Student: The target is the large ribosomal subunit protein eL30, with this sequence: MAKKSKKNAGDNINAKLQLVMKSGKYQFGRKSCLKALRTGKGKLVVVSSNCPPIQRSVIEYYAMLSKCGVHDYHGDNNDLGTACGKLFRISCLIITDVGDSDIIKTNE

The binder is a nanobody, and its starting sequence is: EVQLLESGGGEVQPGGSLRLSCAASGFTLSSFSMSWYRQAPGKQREWVSTILASGSTTYAESVKGRFTISRDNAKNTLYLQMSSLRAEDTAVYYCAKLDIVFPGRPPRDDDVGYWGQGTLVTVKP

Computed backbone of the complex, before any changes:
């Protein structure tokens, strides 16, 4: 019998991102992500698998100082750009309002 | 398909050492934040240690100075080096791939995307 790992809804992350794109608030790019983190507006930052290590470390540090989560995206910056419906690469994006998406699970 | 397979558990005397391994497949381990958790019989599962995608590490207070989380990116494997083991360290240890990381707080079970099946560590009295 195949060995099972417990899984979450990680394989539907692209659908959750698309719902954020339709109904939520977000910004792309390093400068926008850091600005939202500094001002406490960020709810979740999504980072591509090939985000430069120094940039990733800075994002993690600012997320530590705020109540923002970090999602390590299973895909490179081309994949993340496509998942957000864009014609450009995205190394990081920040969600400030999830809208109708359940991309951040709440225990309420 | 994401899979996490823990190994290295066993019986050990107090003060002893063990190294747990978690072989990862279906993803590049160094691109994600990974944690170890443990669950003693009849108790809630508790967080032990995290290594962030950047390589930064954090530990539960109960294990600081005794346990070391690390990874070998070439083998796509996460490790937990345990030393100075005590009876209260007896538990099933779980490897976890985090879905969301809140770096300013210890992870919760809800932060986990994928769990391993666990490996038993018994510290004899």
């Amino acid at each position: 019998m195949a060995k099972k790992s417990k899984k979450n809804a990680g394989d539907n992350i692209n659908a959750k991102l698309q719902l954020v794109m339709k109904s939520g608030k977000y910004q792309f790019g390093r400068k926008s992500c850091l600005k939202a983190l500094r001002t406490g507006k960020g709810k979740l930052v999504v980072v591509s698998s090939n985000c430069p290590p120094i940039q990733r470390s800075v994002i993690e540090y600012y997320a530590m100082l705020s109540k923002c989560g970090v999602h390590d995206y299973h895909g490179d910056n081309n994949d993340l750009g496509t998942a957000c419906g864009k014609l450009f690469r995205i190394s990081c994006l920040i969600i400030t309002d999830v809208g109708d998406s359940d991309i951040i699970k709440t225990n309420e | 398909e994401v899979q996490l397979l823990e190994s290295g558990g066993g019986e050990v005397q107090p003060g002893g050492s063990l190294r747990l391994s978690c072989a990862a497949s279906g993803f590049t381990l160094s691109s994600f934040s990974m944690s170890w958790y443990r669950q003693a019989p009849g108790k809630q599962r508790e967080w032990v240690s995290t290594i962030l995608a950047s390589g930064s590490t954090t530990y539960a207070e109960s294990v600081k100075g005794r346990f070391t989380i690390s990874r070998d990116n070439a083998k796509n494997t996460l490790y937990l080096q345990m030393s100075s083991l005590r009876a209260e360290d007896t538990a099933v240890y779980y490897c976890a791939k985090l879905d969301i990381v809140f770096p300013g707080r210890p992870p919760r079970d809800d932060d986990v995307g994928y769990w391993g099946q666990g490996t038993l560590v018994t510290v004899k009295p």

Where do the two meet?

Tutor: Every structure and outcome here is a computed prediction, and nothing has been measured. Residues are numbered sequentially along each chain, without an antibody numbering scheme.

The site includes a target helix carrying Arg56, Ser57, Glu60, Ala63 and Met64, and a target strand running from Gly69 to Asp72. The binder's CDR1 loop lies near the Asp72 end of that strand, CDR2 faces the helix, and CDR3 touches both. The end of CDR3 and parts of the framework also meet the target's N-terminal loop. Each step is compared with the current lead, meaning the best design so far.

Student: What does the substitution F102N in CDR3 do?

Tutor: Predicted binding is far weaker, so the starting design remains the lead. The binder's Phe102 rests against target Cys68 and Gly69, whereas the asparagine variant cannot be placed reliably. Glycine leaves its backbone exposed to a flat ring, and a small polar amide is probably a poor cover for that surface.

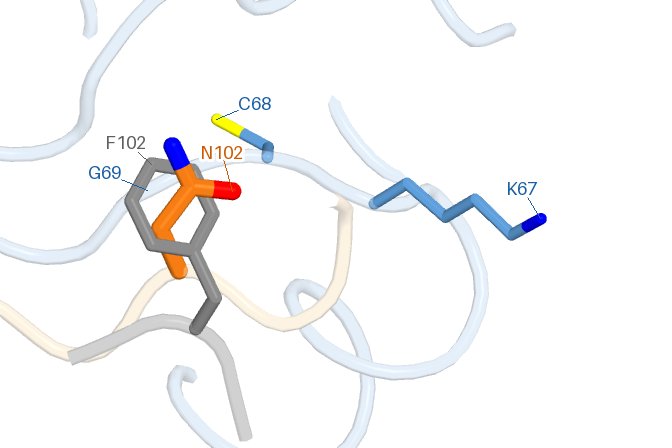
F102N is shown with the old side chain in gray, the new one in orange, and target Lys67, Cys68 and Gly69 in blue. Here and below, any dashes link polar atoms that lie close in one sampled model; the text follows the consensus of the predictions, so the two can differ.

Student: What about Y114R, at the end of CDR3?

Tutor: Predicted binding is about the same, and the lead is kept. The binder's Tyr114 lies against target Lys7, while arginine only grazes target Lys6 and Asn8. This suggests that the ring's contact contributes little.

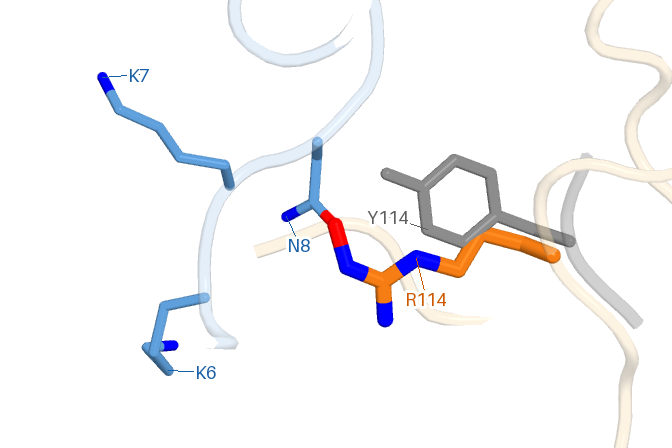
Y114R is shown beside target Lys6, Lys7 and Asn8.

Student: And F102H, which puts a different ring at position 102?

Tutor: That variant is far less likely to bind, by the model, and is dropped. The packing on target Cys68 and Gly69 gives way to a complex with no dependable arrangement. Histidine is smaller and more polar than phenylalanine, so aromatic character alone seems insufficient here.

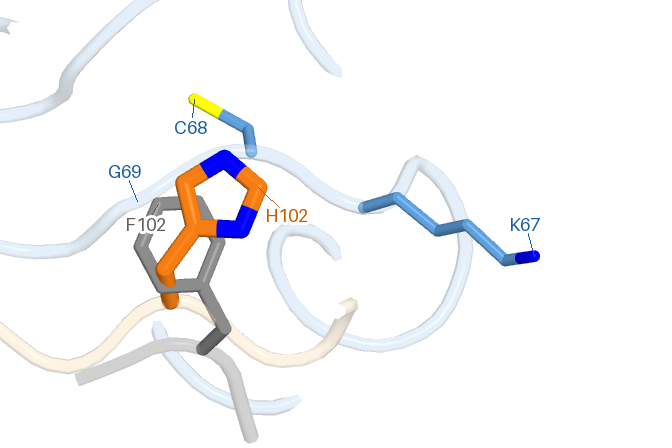
F102H is shown with target Lys67, Cys68 and Gly69.

Student: How does D110T in CDR3 fare?

Tutor: The modelled interaction is essentially unchanged, so aspartate stays. The binder's Asp110 hardly reaches target Asn107, while threonine settles against target Asn107 and Glu108. These residues end the target chain and may be too mobile for the added contact to count for much.

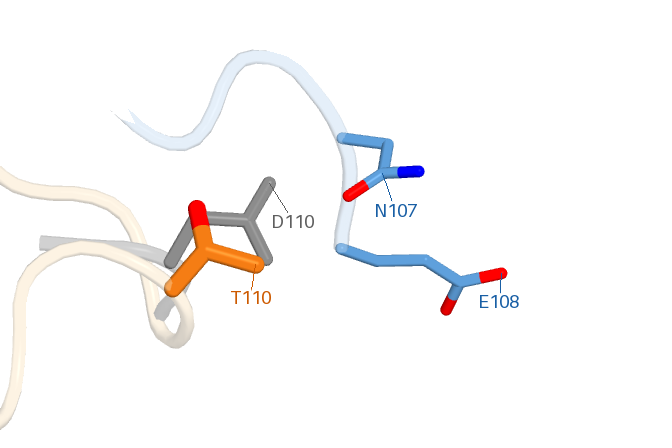
D110T is shown next to target Asn107 and Glu108.

Student: The next step combines G104F and D110L, both in CDR3. What happens?

Tutor: The pair is predicted to bind worse, and neither is kept. The binder's Gly104 only brushes target Met64, whereas phenylalanine presses against target Met64 and Lys67. Position 110 trades a faint contact with target Asn107 for one with target Lys105, and the binder's Phe102 loses its packing on target Cys68. Replacing a flexible glycine may distort the loop, but the effects of the two substitutions cannot be separated.

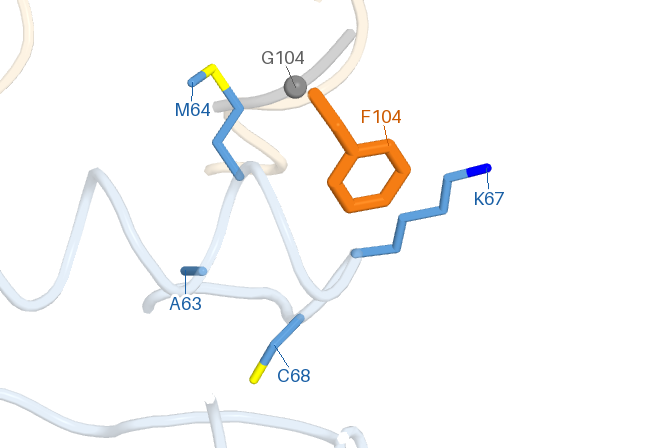
G104F is shown with target Ala63, Met64, Lys67 and Cys68.

Student: What comes of L52I in CDR2?

Tutor: It is predicted to bind more weakly, so leucine remains. The binder's Leu52 leans on target Glu60, which isoleucine scarcely reaches. Binder Ala53 also loses target Arg56, and CDR3 rearranges its contacts: Asp99 moves a backbone hydrogen bond from target His71 to Asp72, Phe102 exchanges target Cys68 for Ile104, and Pro103 gains target Lys67. Isoleucine branches closer to the backbone, which may spoil the fit against the helix.

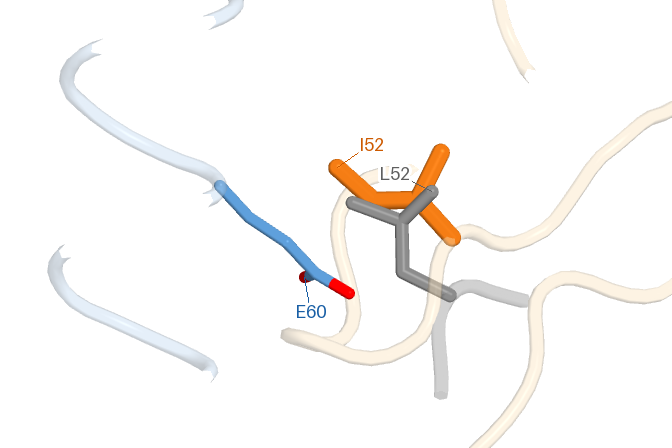
L52I is shown facing target Glu60.

Student: And S33Y in CDR1?

Tutor: The modelled interaction gets far weaker, and the lead stands. The binder's Ser33 hydrogen-bonds to target Asp72 through both its backbone and its side chain. With tyrosine, no trustworthy pose emerges. The ring probably carries its hydroxyl too far out to replace serine's, and it may crowd the interface too.

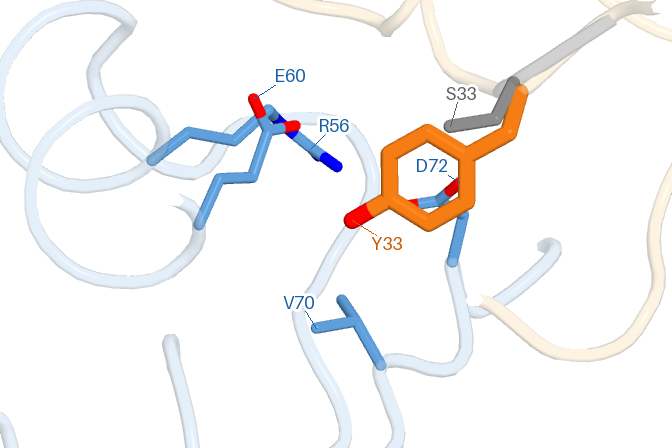
S33Y is laid onto the earlier design's pose, near target Arg56, Glu60, Val70 and Asp72.

Student: What about S31H in CDR1 together with F102Y in CDR3?

Tutor: This design is predicted to bind more tightly and becomes the current lead, carrying both substitutions. The binder's Ser31 only skims target Ser49, Arg56 and Asp72, while His31 sits against Ser49. Binder Tyr102 covers target Cys68 and Gly69 as phenylalanine does. Histidine offers more reach, and tyrosine keeps the six-membered ring while adding a hydroxyl, but neither can be given the credit alone.

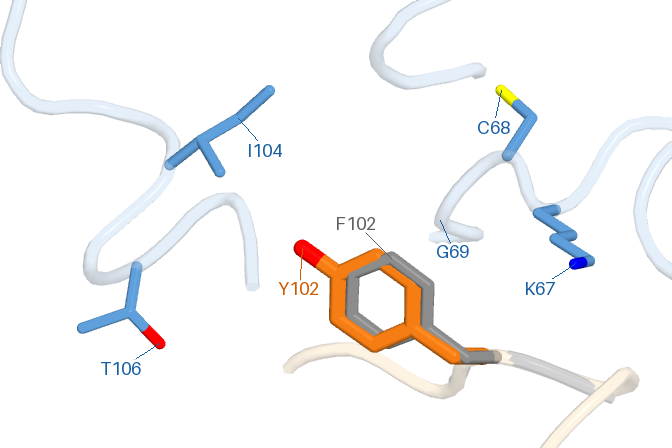
F102Y is shown with target Lys67, Cys68, Gly69, Ile104 and Thr106.

Student: From that lead, what does H31D do?

Tutor: Predicted binding is weaker, so histidine is retained. Both side chains lie against target Ser49. Aspartate is smaller and negatively charged, but the contacts do not explain the difference.

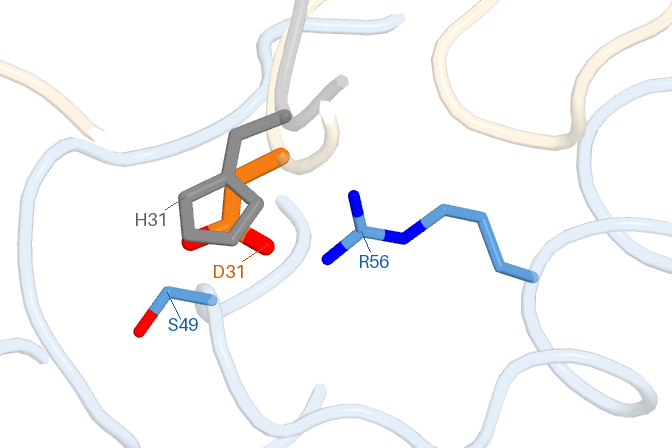
H31D is shown near target Ser49 and Arg56.

Student: Back in CDR2, how does L52Q turn out?

Tutor: It is predicted to bind far worse and is set aside. Glutamine still touches target Glu60, as leucine does, but the binder shifts. Its Asp99 loses a side-chain hydrogen bond to target His71, and its Ile100 and Val101 lose their packing on target Gly69 and Val70, respectively. In exchange, binder Asp99 gains a backbone bond with target Asp72, and binder Pro103 meets target Lys67 and Cys68. Taken with L52I, this suggests that leucine's shape and nonpolar surface help seat the whole binder.

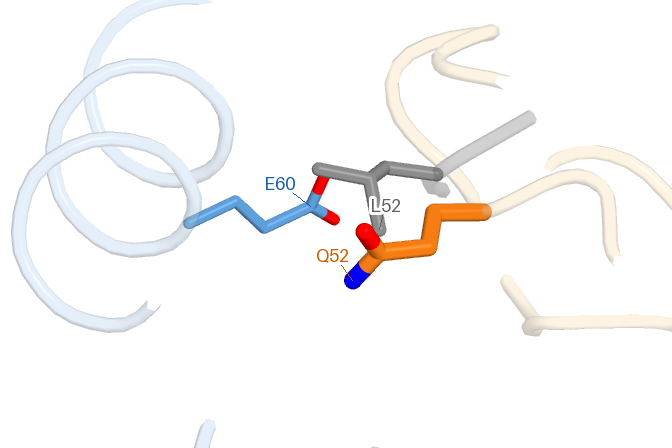
L52Q is shown beside target Glu60.

Student: And S56H, in the same loop?

Tutor: There is no real change in predicted binding, and the lead stays as it is. Neither serine nor histidine at binder position 56 makes a lasting contact with the target, which probably explains the tolerance.

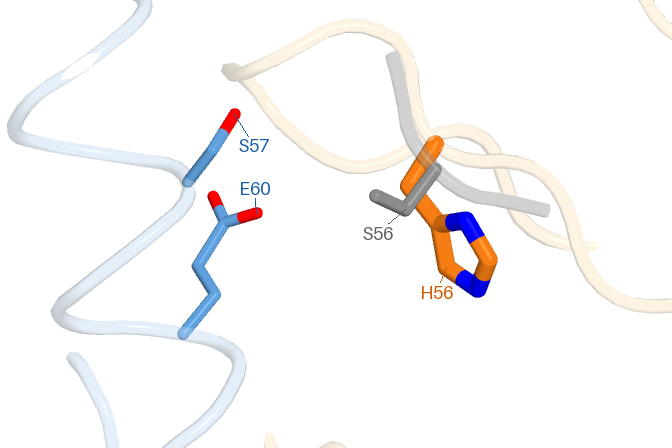
S56H is shown with target Ser57 and Glu60.

Student: What is the effect of V101F in CDR3?

Tutor: By the model, it is less likely to bind, so valine is kept. The binder's Val101 has both a backbone-to-backbone hydrogen bond and close packing with target Val70. Phenylalanine keeps only the bond, and the pose moves. Binder Tyr102 leaves target Cys68, meeting target Ile104 and bonding to the backbone of target Lys105. Binder Pro103 gives up target Ala63 and Val70 for Lys67. The ring seems too bulky for the loop to keep its place.

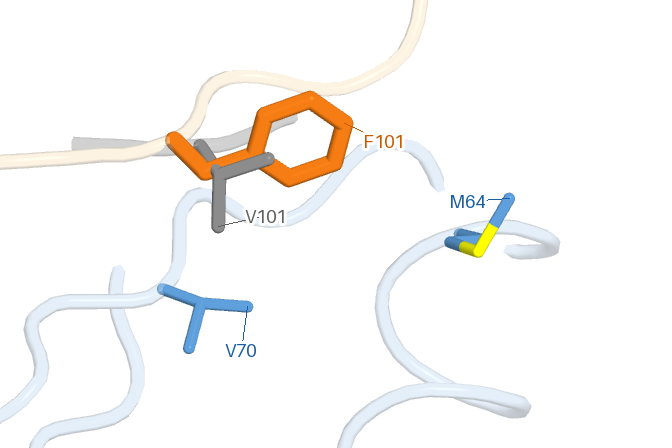
V101F is shown near target Met64 and Val70.

Student: What happens with G26E in CDR1 plus P103M in CDR3?

Tutor: Predicted binding is much weaker, and neither is carried forward. In the lead, binder Gly26 grazes target Lys6, while binder Pro103 nestles among target Ala63, Met64 and Val70. The variant has no reliable placement. Losing a compact, rigid proline between helix and strand is a plausible cause, though the new glutamate could contribute as well.

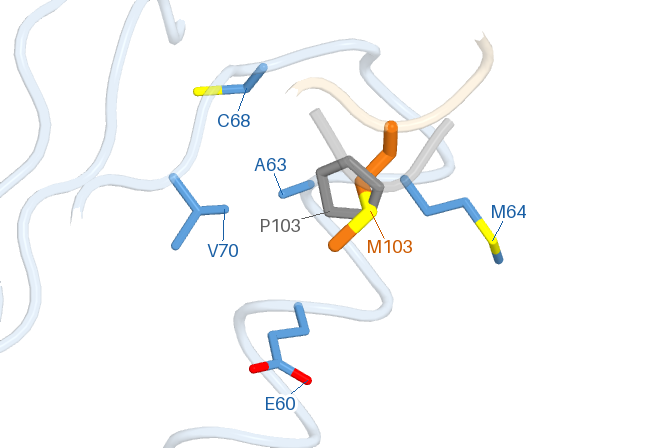
P103M is shown with target Glu60, Ala63, Met64, Cys68 and Val70.

Student: How about A53V in CDR2?

Tutor: The modelled interaction gets weaker, so alanine stays. Either residue rests on target Arg56. Valine's branching may be awkward there, but the contacts give no clear reason.

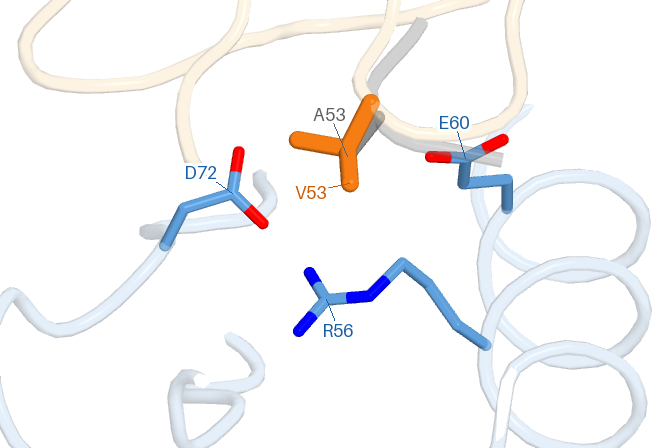
A53V is shown near target Arg56, Glu60 and Asp72.

Student: And G104L in CDR3?

Tutor: This variant is predicted to bind far more weakly, leaving the lead in place. The binder's Gly104 has only a glancing contact with target Met64, yet with leucine the complex cannot be modelled with confidence. Glycine may allow a backbone turn or a close approach that larger residues hinder. That would also fit the step containing G104F.

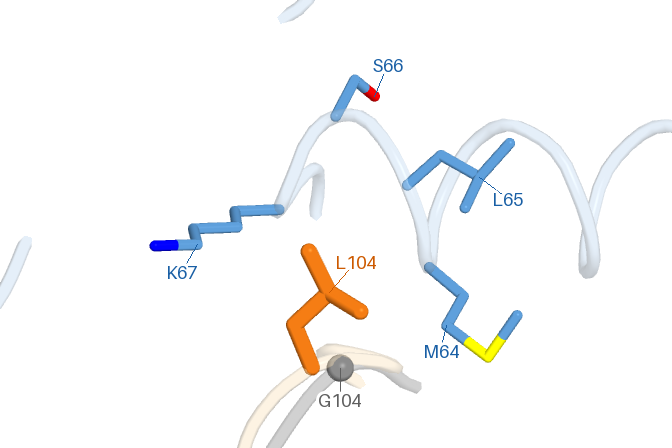
G104L is laid onto the earlier design's pose, beside target Met64, Leu65, Ser66 and Lys67.

Student: Further along CDR3, what does P107A do?

Tutor: Predicted binding is stronger, and this becomes the current lead. Neither proline nor alanine at binder position 107 holds a steady contact with the target, so the contacts do not account for it. Perhaps releasing proline's backbone constraint lets the loop settle more easily.

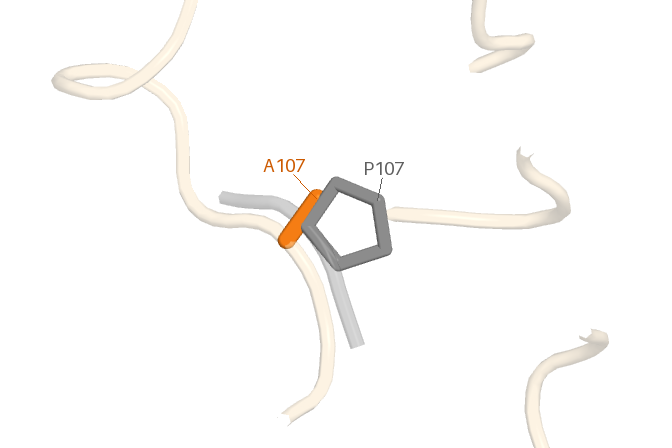
P107A is shown with no target residue close enough to be drawn.

Student: What about D110E, in the same loop?

Tutor: It is predicted to bind better and takes over as the current lead. The binder's Asp110 makes a backbone hydrogen bond to target Lys105, whereas Glu110 lies against that lysine. The longer acidic side chain may suit this positive neighbour. Elsewhere, binder Pro103 gains contact with target Glu60, and binder Arg105 comes to rest on target Lys67, although that brings like charges close. The benefit may therefore be spread across the loop.

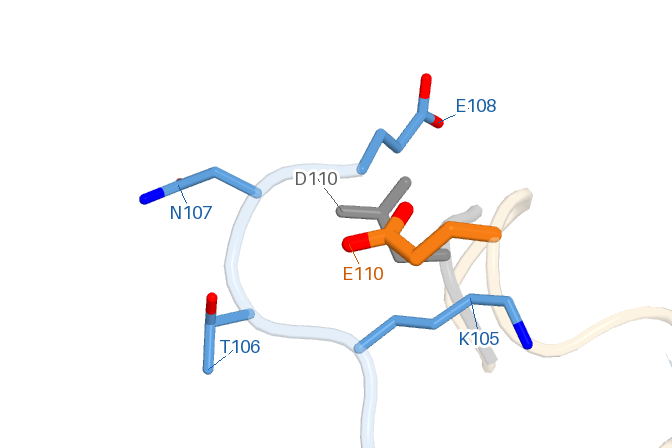
D110E is shown with target Lys105, Thr106, Asn107 and Glu108.

Student: How does Y114N compare?

Tutor: It is about as likely to bind, by the model, so tyrosine remains. In this lead, binder Tyr114 only brushes target Lys6, Lys7 and Asn8, and asparagine has no persistent contact. Binder Glu110 gains a hydrogen bond to target Asn107, while the framework's Gln117 loses contact with target Lys3. As with Y114R, the ring appears dispensable.

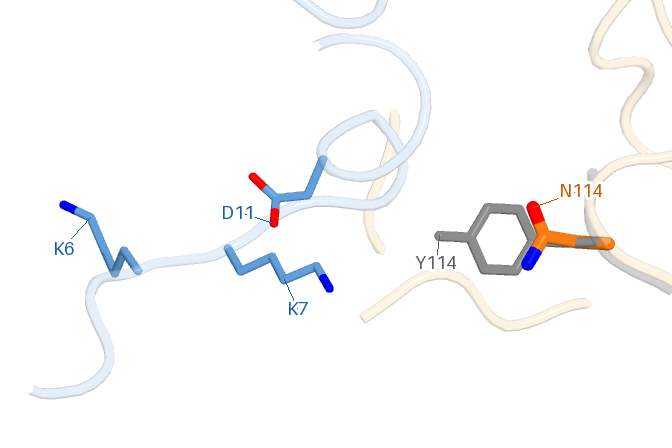
Y114N is shown near target Lys6, Lys7 and Asp11.

Student: And H31D, now made on this lead?

Tutor: Predicted binding is about level, and histidine stays. Both residues again sit against target Ser49. The same substitution weakens predicted binding in the earlier lead, so any preference for histidine may depend on the rest of the design and should be read cautiously.

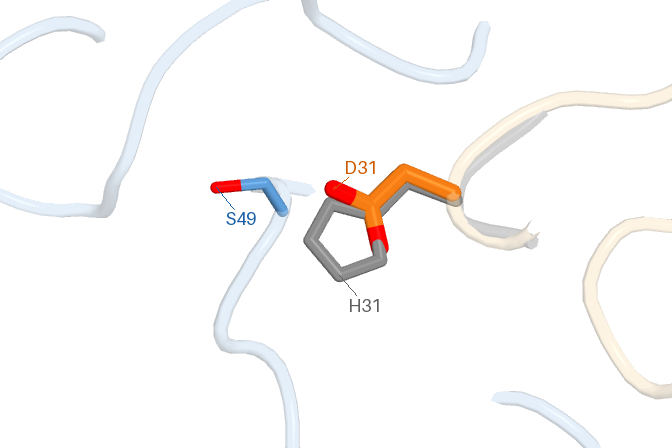
H31D is shown beside target Ser49.

Student: Which design comes out best overall?

Tutor: It is the one carrying S31H, F102Y, P107A and D110E. It is predicted to bind far better than the start, and its interface is modelled with confidence. Its sequence is: EVQLLESGGGEVQPGGSLRLSCAASGFTLSHFSMSWYRQAPGKQREWVSTILASGSTTYAESVKGRFTISRDNAKNTLYLQMSSLRAEDTAVYYCAKLDIVYPGRPARDEDVGYWGQGTLVTVKP

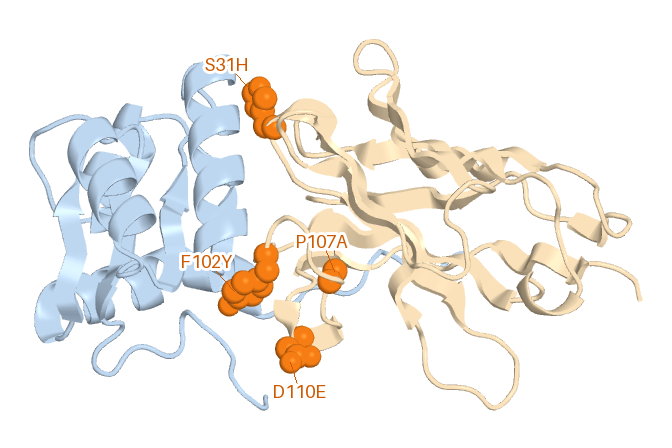
The whole final complex is shown with the target in pale blue, the binder in pale orange, and the side chains that differ from the start as orange spheres.

Student: So what does this target want from a binder?

Tutor: The predictions favor a CDR3 that fits closely along the target's strand and helix. Binder Ile100 covers target Leu44 and Gly69, and a compact Val101 pairs its backbone with target Val70. Binder position 102 suits phenylalanine or tyrosine over target Cys68 and Gly69, followed by Pro103 against the helix and glycine at 104. Further along the binder, alanine is preferred to proline at 107, and glutamate to aspartate at 110, beside target Lys105.

In CDR1, the favored design has Phe32 against target Asp72, Tyr73 and His74, with a small Ser33 bonding to that aspartate. In CDR2, it has Leu52 and a hydrogen-bonding Ser54 at target Glu60, with a small Ala53 at target Arg56. Binder positions 56 and 114 tolerate the substitutions tried, and the evidence at 31 is mixed.

The predictions argue against extra bulk at binder positions 33, 53, 101 and 104, smaller polar residues at 102, and isoleucine or glutamine at 52. Replacing the binder's Pro103 also looks risky, though that evidence comes only from a paired substitution.